Client: The target is a DinB family protein from Aestuariibaculum, possibly one domain of it. Its sequence is: MKITDLHDTEYNPFYATYIGMIPKDRTLLEGFEKGAEEVVTFFKAIPEDKLNYAYAEDKWSVKDVFQHIIDTERVFQYRCFCIARHDKTLLPSYDENAYALPAQASAKSIDALLEEFSAVRQSFIVLLKSLSAADLQQEGNANNSPITARATAFIVLGHALWHMDVIKNRYLQ

My starting minibinder, 78 residues long, is: MTAYERRMKRRRDAFLEYLERHPEADDFSAAFTAVNARLMEQIDANDGLTDKEGQEFYNFARAALRRSMRRNGISRFR

This is the structural model for those sequences.
């Protein structure tokens, strides 16, 4: 299953920029497995003196952004799981800014964040391997908007790529 | 003005500006995607909208397109 199989009616246009970040020749599972290596390699390469850096007073630090990538994957994995199980429950939105403060990412080591990311990503990979093509095409509702199980998974990939691109261009330059 | 209010004002203004430049607009998904993609090129990590804020912007933009279509005599919504 490739990103080109995903129709733009399967997700709210709000997510279209994330979907556009994904290389068009990647399958969903390739994206998660190779993307895991890319995320780990990227954050391991960040200099220690940049990990708690924010380029302005009211901006997230690099660790806050990484925690946000992890938190988003947790939420979207749950959405993927519910929708793939044919659950039609209206799944809630969440406020990532409200999550960022109690997460206390700046107090975590980079190794702790890498461990958390790897565990969450591996859980999602195992889920995706267990799902049929039909399950992945199930439509549900999250944040008051129709969305398919596979769309939630592809959004996770694009979201991580987008945030890493922001770190590269705004934090490390 | 709060950080929330500034983020929402930026999005609302960008969408209204788009509608001024495109009085023929009648396809919400195309209009919203174009405006949102441009905004995403210009923002940083925590200037993005939450899920809830994104829905608020979506609802505003949909209503704004409907008003623009009425002003410009377009009766078919896409």
């Amino acid at each position: 299953m490739k990103i080109t199989d995903l129709h733009d009616t399967e997700y709210n246009p709000f997510y279209a920029t994330y979907i556009g970040m994904i290389p068009k020749d990647r399958t969903l599972l390739e994206g998660f497995e190779k993307g895991a290596e890319e995320v780990v390699t990227f954050f391991k390469a960040i200099p220690e003196d940049k990990l708690n850096y924010a380029y302005a007073e009211d901006k997230w630090s690099v660790k806050d952004v990484f925690q946000h990538i992890i938190d988003t994957e947790r939420v979207f994995q749950y959405r993927c799981f519910c929708i793939a199980r044919h659950d039609k429950t209206l799944l809630p939105s969440y406020d990532e800014n409200a999550y960022a403060l109690p997460a206390q990412a700046s107090a975590k080591s980079i190794d702790a964040l890498l461990e958390e990311f790897s565990a969450v990503r591996q859980s999602f990979i195992v889920l995706l391997k267990s799902l049929s093509a039909a399950d992945l095409q199930q439509e549900g509702n999250a944040n008051n908007s129709p969305i398919t199980a596979r769309a939630t998974a592809f959004i996770v990939l694009g979201h991580a790529l987008w945030h890493m691109d922001v770190i590269k261009n705004r934090y490390l330059q | 003005m709060t950080a929330y209010e500034r983020r929402m004002k930026r999005r609302r203004d960008a969408f209204l500006e788009y509608l001024e430049r495109h009085p023929e607009a009648d396809d919400f998904s195309a209009a919203f995607t174009a405006v949102n993609a441009r905004l995403m090129e210009q923002i940083d990590a925590n200037d993005g909208l939450t899920d809830k804020e994104g829905q608020e912007f979506y609802n505003f933009a949909r209503a704004a397109l409907r008003r623009s279509m009425r002003r410009n005599g377009i009766s078919r919504f896409r």

What is the site like?

Consultant: It spans helices and loops, mixing aromatic and charged side chains. Every structure and binding effect here is inferred by computation, not observed.

Client: Would M40Y, N46T and L49Q together make predicted binding weaker or stronger?

Consultant: Weaker, most likely. Neither the start nor this mutant, altered in helix 2 and the following loop, has a dependable placement, so contacts cannot say why.

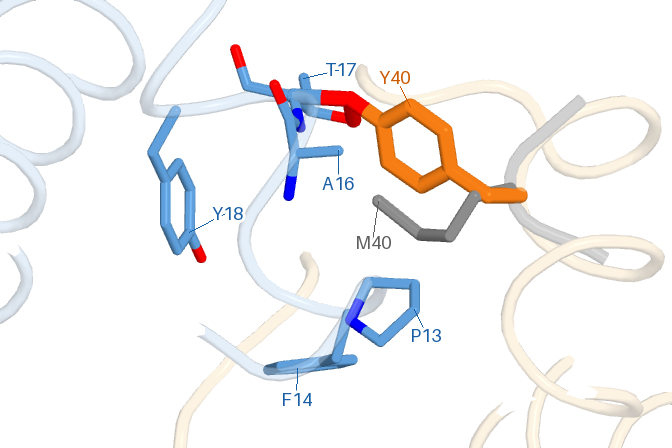
M40Y near target T17 and Y18, with the old binder overlaid on the new pose; old side chains are gray, new ones orange and target residues blue. In every panel, a dashed line is a polar contact in that particular model; the text goes by what most predictions agree on, which may be fewer bonds.

Client: Does Y58R in helix 3 weaken or strengthen the modelled grip?

Consultant: It is predicted to weaken it. A ring gives way to a positive charge, but the placement remains uncertain.

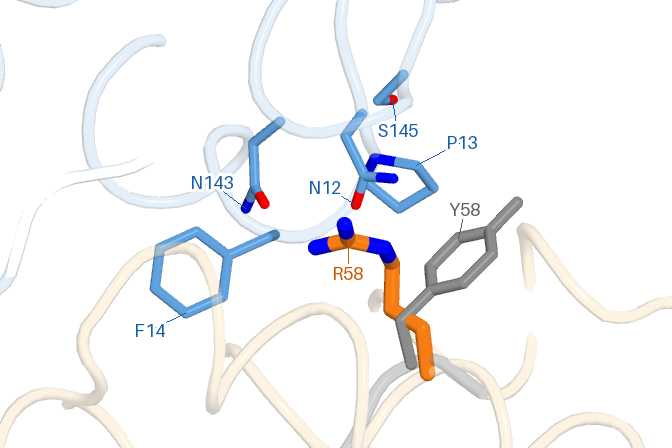
Y58R near target N12, P13 and F14.

Client: What do you expect from D47Y with D51R?

Consultant: Probably diminished binding. The loop and helix 3 each lose an acid, again with no reliable pose to interpret.

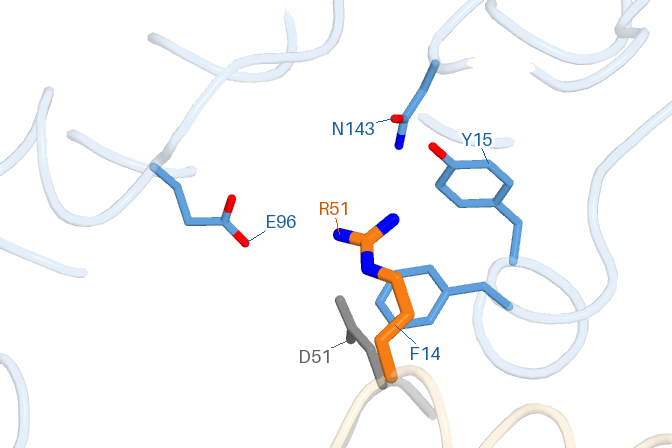
D51R near target Y15, E96 and N143, with the old binder overlaid on the new pose.

Client: Is the mutant with D51E and K52R predicted to bind more weakly or more strongly than the start?

Consultant: More strongly, most likely, and a defined pose appears. In helix 3, E51 forms a salt bridge with target R79, hydrogen-bonds to target Y15 and N143, and rests against target Y94. R52 grazes target S93 and N143. The longer acid may suit these partners, though the changes are not separated. Both carry forward.

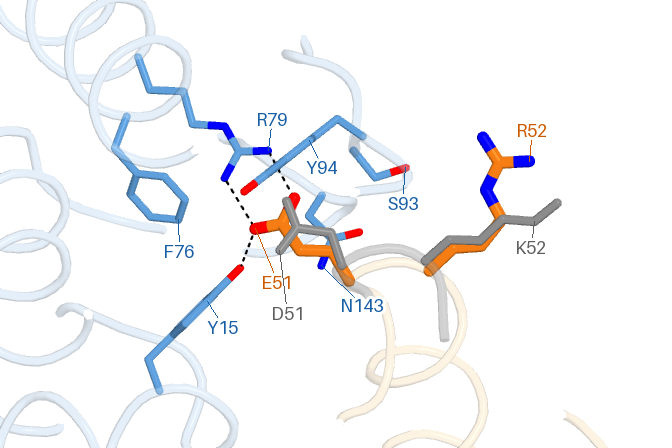
D51E and K52R near target Y15, R79, S93 and N143.

Client: How does T33I affect the grip?

Consultant: It is predicted to be essentially unchanged. In helix 2, isoleucine sits against target P13 and A16, which threonine only brushes, but that earns no clear gain. T33 stays.

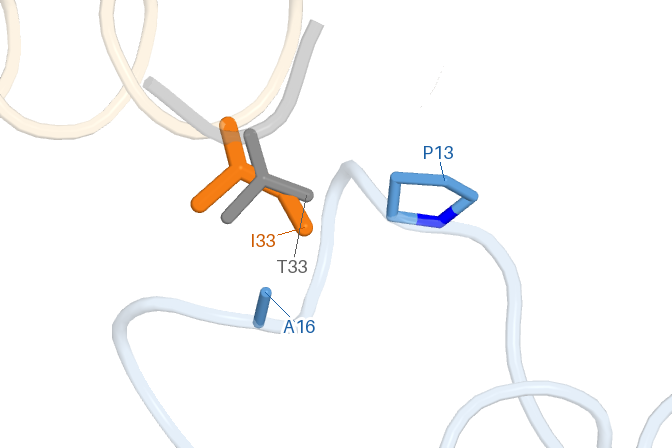
T33I beside target P13 and A16.

Client: What is the expected outcome of F32L with D47Y?

Consultant: Probably greatly diminished binding, with no trustworthy pose left. Beforehand, F32 in helix 2 lies against target P13 and F14, and loop residue D47 pairs with target K59. Losing the ring, the charge or both could be responsible.

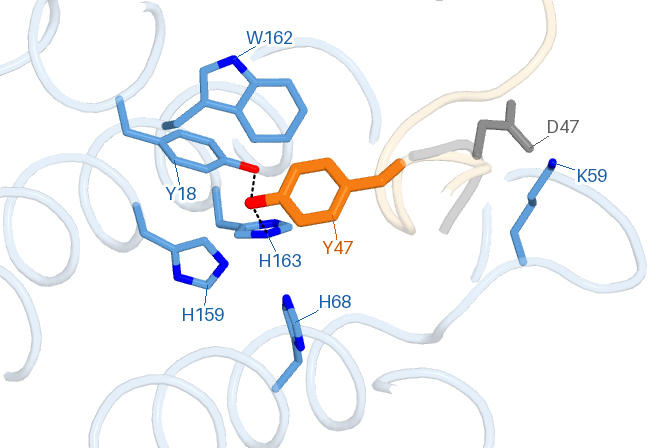
D47Y near target Y18, K59 and W162.

Client: With R7M, A37E and Q55E, would computed binding be weaker or stronger?

Consultant: Much weaker, most likely, and the pose becomes uncertain. The originals make only light contact: R7 in helix 1 with target N97, A37 in helix 2 with target T17, and Q55 in helix 3 with target N12 and N143 to S145. New acids so near the interface may be unwelcome.

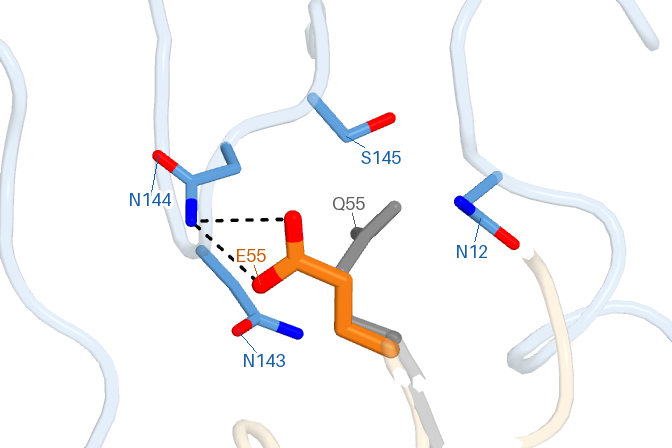
Q55E near target N12, N143, N144 and S145.

Client: What do D27N, D44G and L65F do to the grip?

Consultant: They strengthen it, by prediction, and all carry forward. Loop residue D44 gives up a hydrogen bond to target Y55 and a salt bridge with target K59, while glycine skims target Y55, W162, V166 and R170. Positions 27 and 65 make no lasting contact. Perhaps glycine lets the loop settle, but the contacts do not explain the gain.

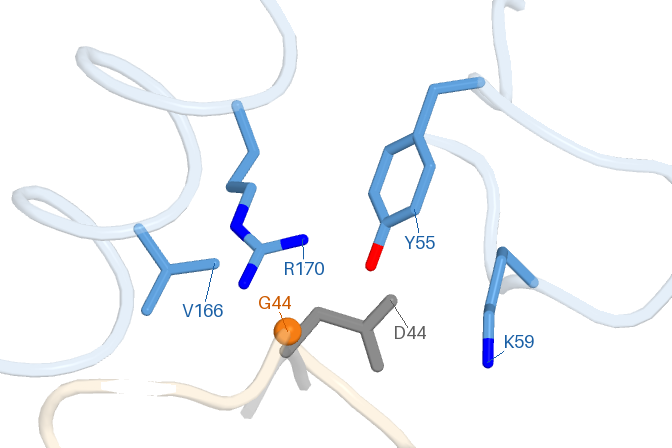
D44G near target Y55, K59, V166 and R170.

Client: What should I expect from R11Y?

Consultant: Probably improved binding, so it is kept. Neither side chain at this helix 1 position holds the target, yet the binder's D47 gains a hydrogen bond to target Y55 and closer contact with target K59. The effect seems indirect.

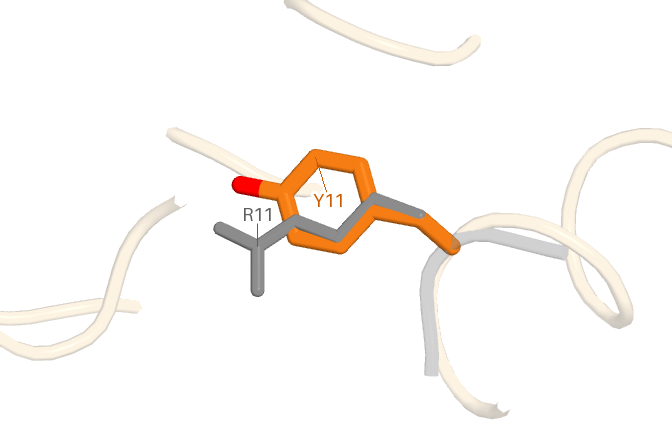
R11Y, with no target residue close enough to draw.

Client: Is the mutant with S29T, T33I and F60W expected to be a weaker or stronger binder than the best design so far?

Consultant: Stronger, most likely, and all three stay. In helix 2, glancing contacts become snug: T29 against target P13, and I33 against target P13 and A16. Added carbon plausibly suits that nonpolar patch. The binder's W60, like F60, makes no steady contact. T33I alone was neutral earlier, so it cannot simply take the credit.

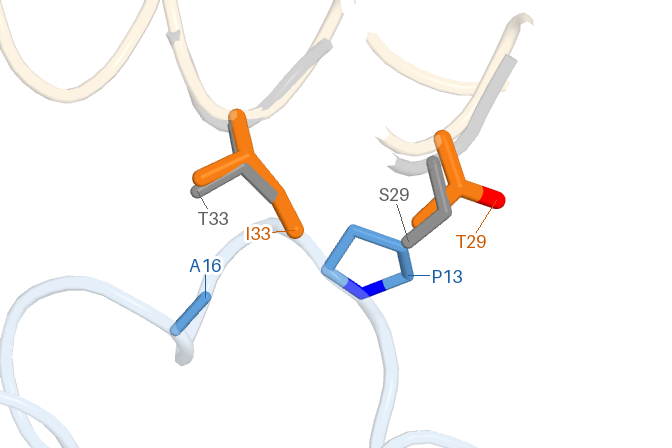
T33I and S29T beside target P13 and A16.

Client: Does N46V weaken or strengthen the computed grip?

Consultant: It is predicted to weaken it. Loop residue N46 hydrogen-bonds to the backbone of target D58 and W60. Valine still touches that tryptophan, but its side chain cannot make those bonds, which likely explains the loss. The binder's A45 also leaves target V65.

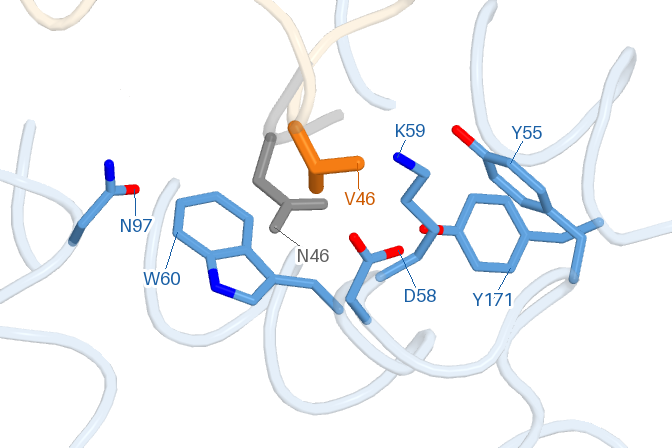
N46V near target D58, K59 and W60.

Client: What is expected of R7K, M40L and Q42N?

Consultant: Probably diminished binding. M40 in helix 2 nestles against target T17, Y18 and W162, whereas leucine misses Y18. K7 still grazes target N97, and N42 keeps the backbone bond to target R170. Elsewhere, the binder's N36 loses its bond to target F14's backbone, and its E51 nears the like-charged target E96. No single cause is isolated.

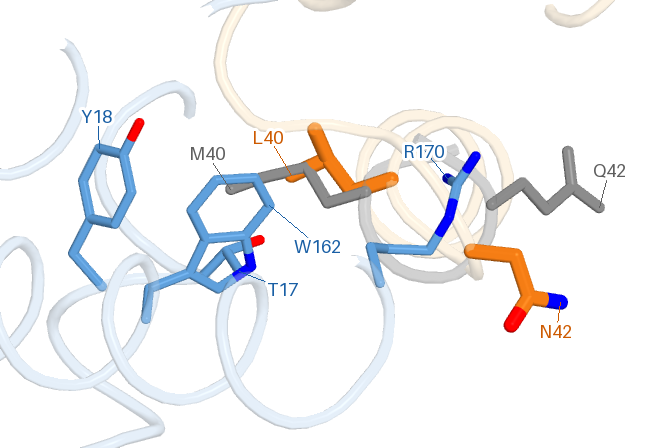
M40L and Q42N near target T17, Y18, W162 and R170.

Client: Would the reversions G44D, E51D and R52K leave predicted binding weaker or stronger?

Consultant: Weaker, most likely. D44 regains target Y55 and K59. D51 keeps target R79 and Y15, so glutamate is not essential for reaching them, but it loses contact with target S93 and the bond to target Y94's backbone. K52 touches S93 without arginine's hydrogen bond. Those finer losses may matter.

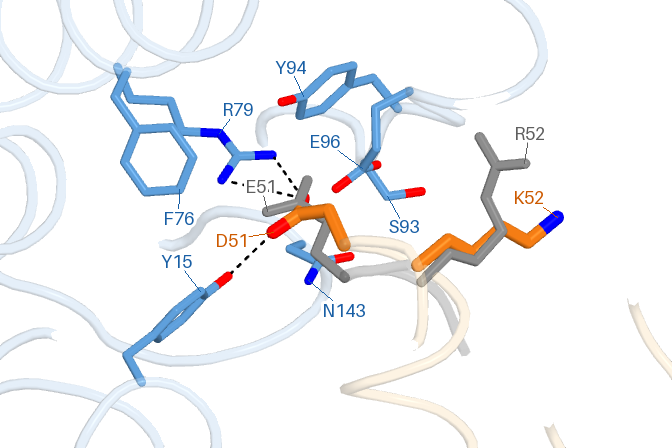
E51D and R52K near target Y15, R79, S93 and Y94.

Client: How does Y4K affect the grip?

Consultant: Hardly at all, by prediction. Neither residue engages the target from this spot in helix 1. Y4 stays.

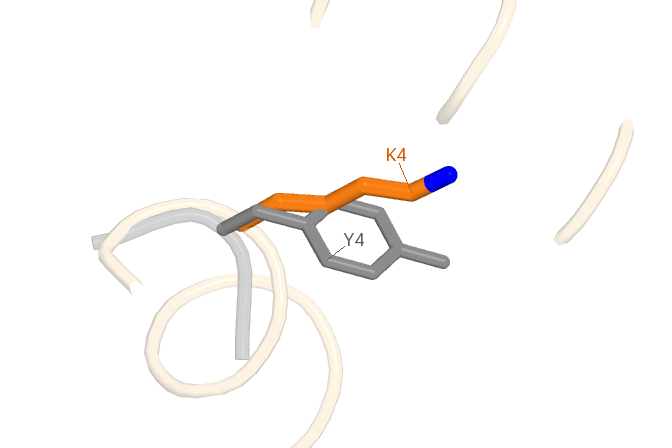
Y4K, with no target residue close enough to draw.

Client: What is the expected outcome of G48I?

Consultant: Probably unchanged binding, so glycine stays. Isoleucine adds a loop contact with target W162, but the binder's I43 loses that same partner. Its N36 and A45 lose their links to target F14 and V65, and its E51 approaches target E96. Gains and losses may cancel.

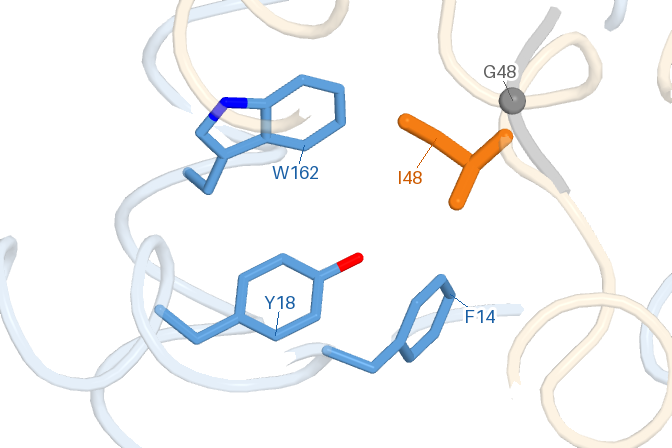
G48I near target F14, Y18 and W162.

Client: Is the M69R mutant predicted to bind more weakly or more strongly?

Consultant: Probably neither. This helix 3 position has no regular target partner either way, though the binder's Q55 slips off target N144. M69 stays.

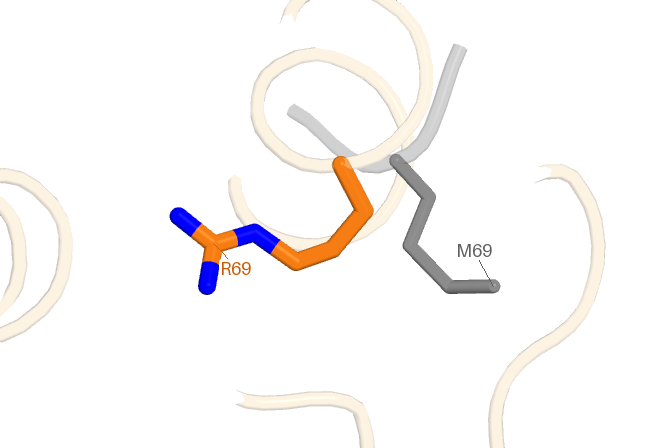
M69R, with no target residue close enough to draw.

Client: Do N36M, M40F and A45E weaken or strengthen the modelled grip?

Consultant: They are predicted to weaken it. M36 touches target F14 but loses asparagine's bond to its backbone. F40 keeps methionine's partners. E45 retains alanine's contacts with target W60 and V65, adds target V166 and Y171, and hydrogen-bonds to target H163 and Y55. Burying an acid among largely nonpolar neighbors may cost more than it returns. The binder's E51 also nears target E96, so the cause is unresolved.

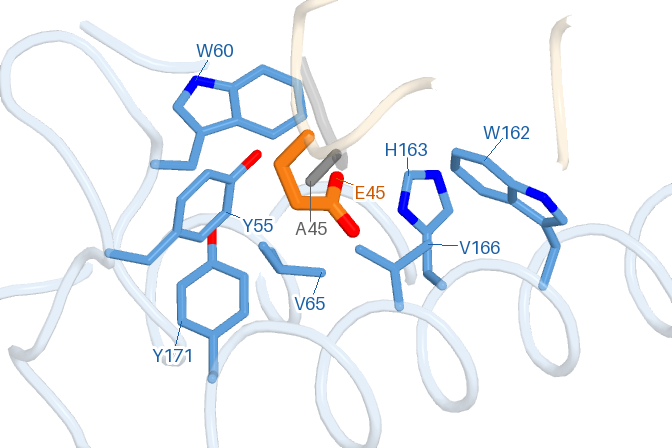
A45E near target W60, V65, H163 and V166.

Client: Which design comes out best overall?

Consultant: The one combining R11Y, D27N, S29T, T33I, D44G, D51E, K52R, F60W and L65F. It has a confidently modelled interface and is predicted to bind far better than the start.

Its sequence is: MTAYERRMKRYRDAFLEYLERHPEADNFTAAFIAVNARLMEQIGANDGLTEREGQEFYNWARAAFRRSMRRNGISRFR

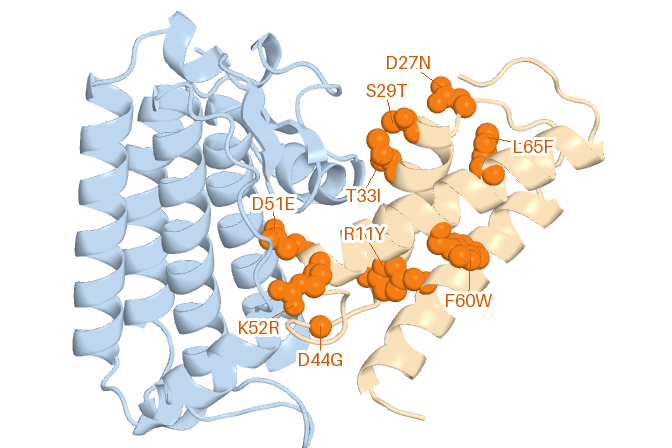
The final complex, with the target pale blue, the binder pale orange and side chains that differ from the start as orange spheres.

Client: What does this target want from a binder?

Consultant: The predictions favor nonpolar contact along helix 2: T29, F32 and I33 over the target patch of P13, F14 and A16, and M40 against target T17, Y18 and W162. Between them, N36 bonds to the target backbone.

In the loop, they favor small residues at 44 and 45, asparagine at 46 for the backbone of target D58 and W60, and aspartate at 47 for target Y55 and K59. In helix 3, they favor E51 for target R79 and Y15, R52 for target S93, and neutral Q55 and aromatic Y58 beside target N12.

They argue against a nonpolar residue at 46 and, less directly, against losing F32 or the acids at 47 and 51, or adding acids at 37, 45 or 55. Many of these preferences come from grouped changes and remain tentative, and extra contacts alone do not ensure better predicted binding.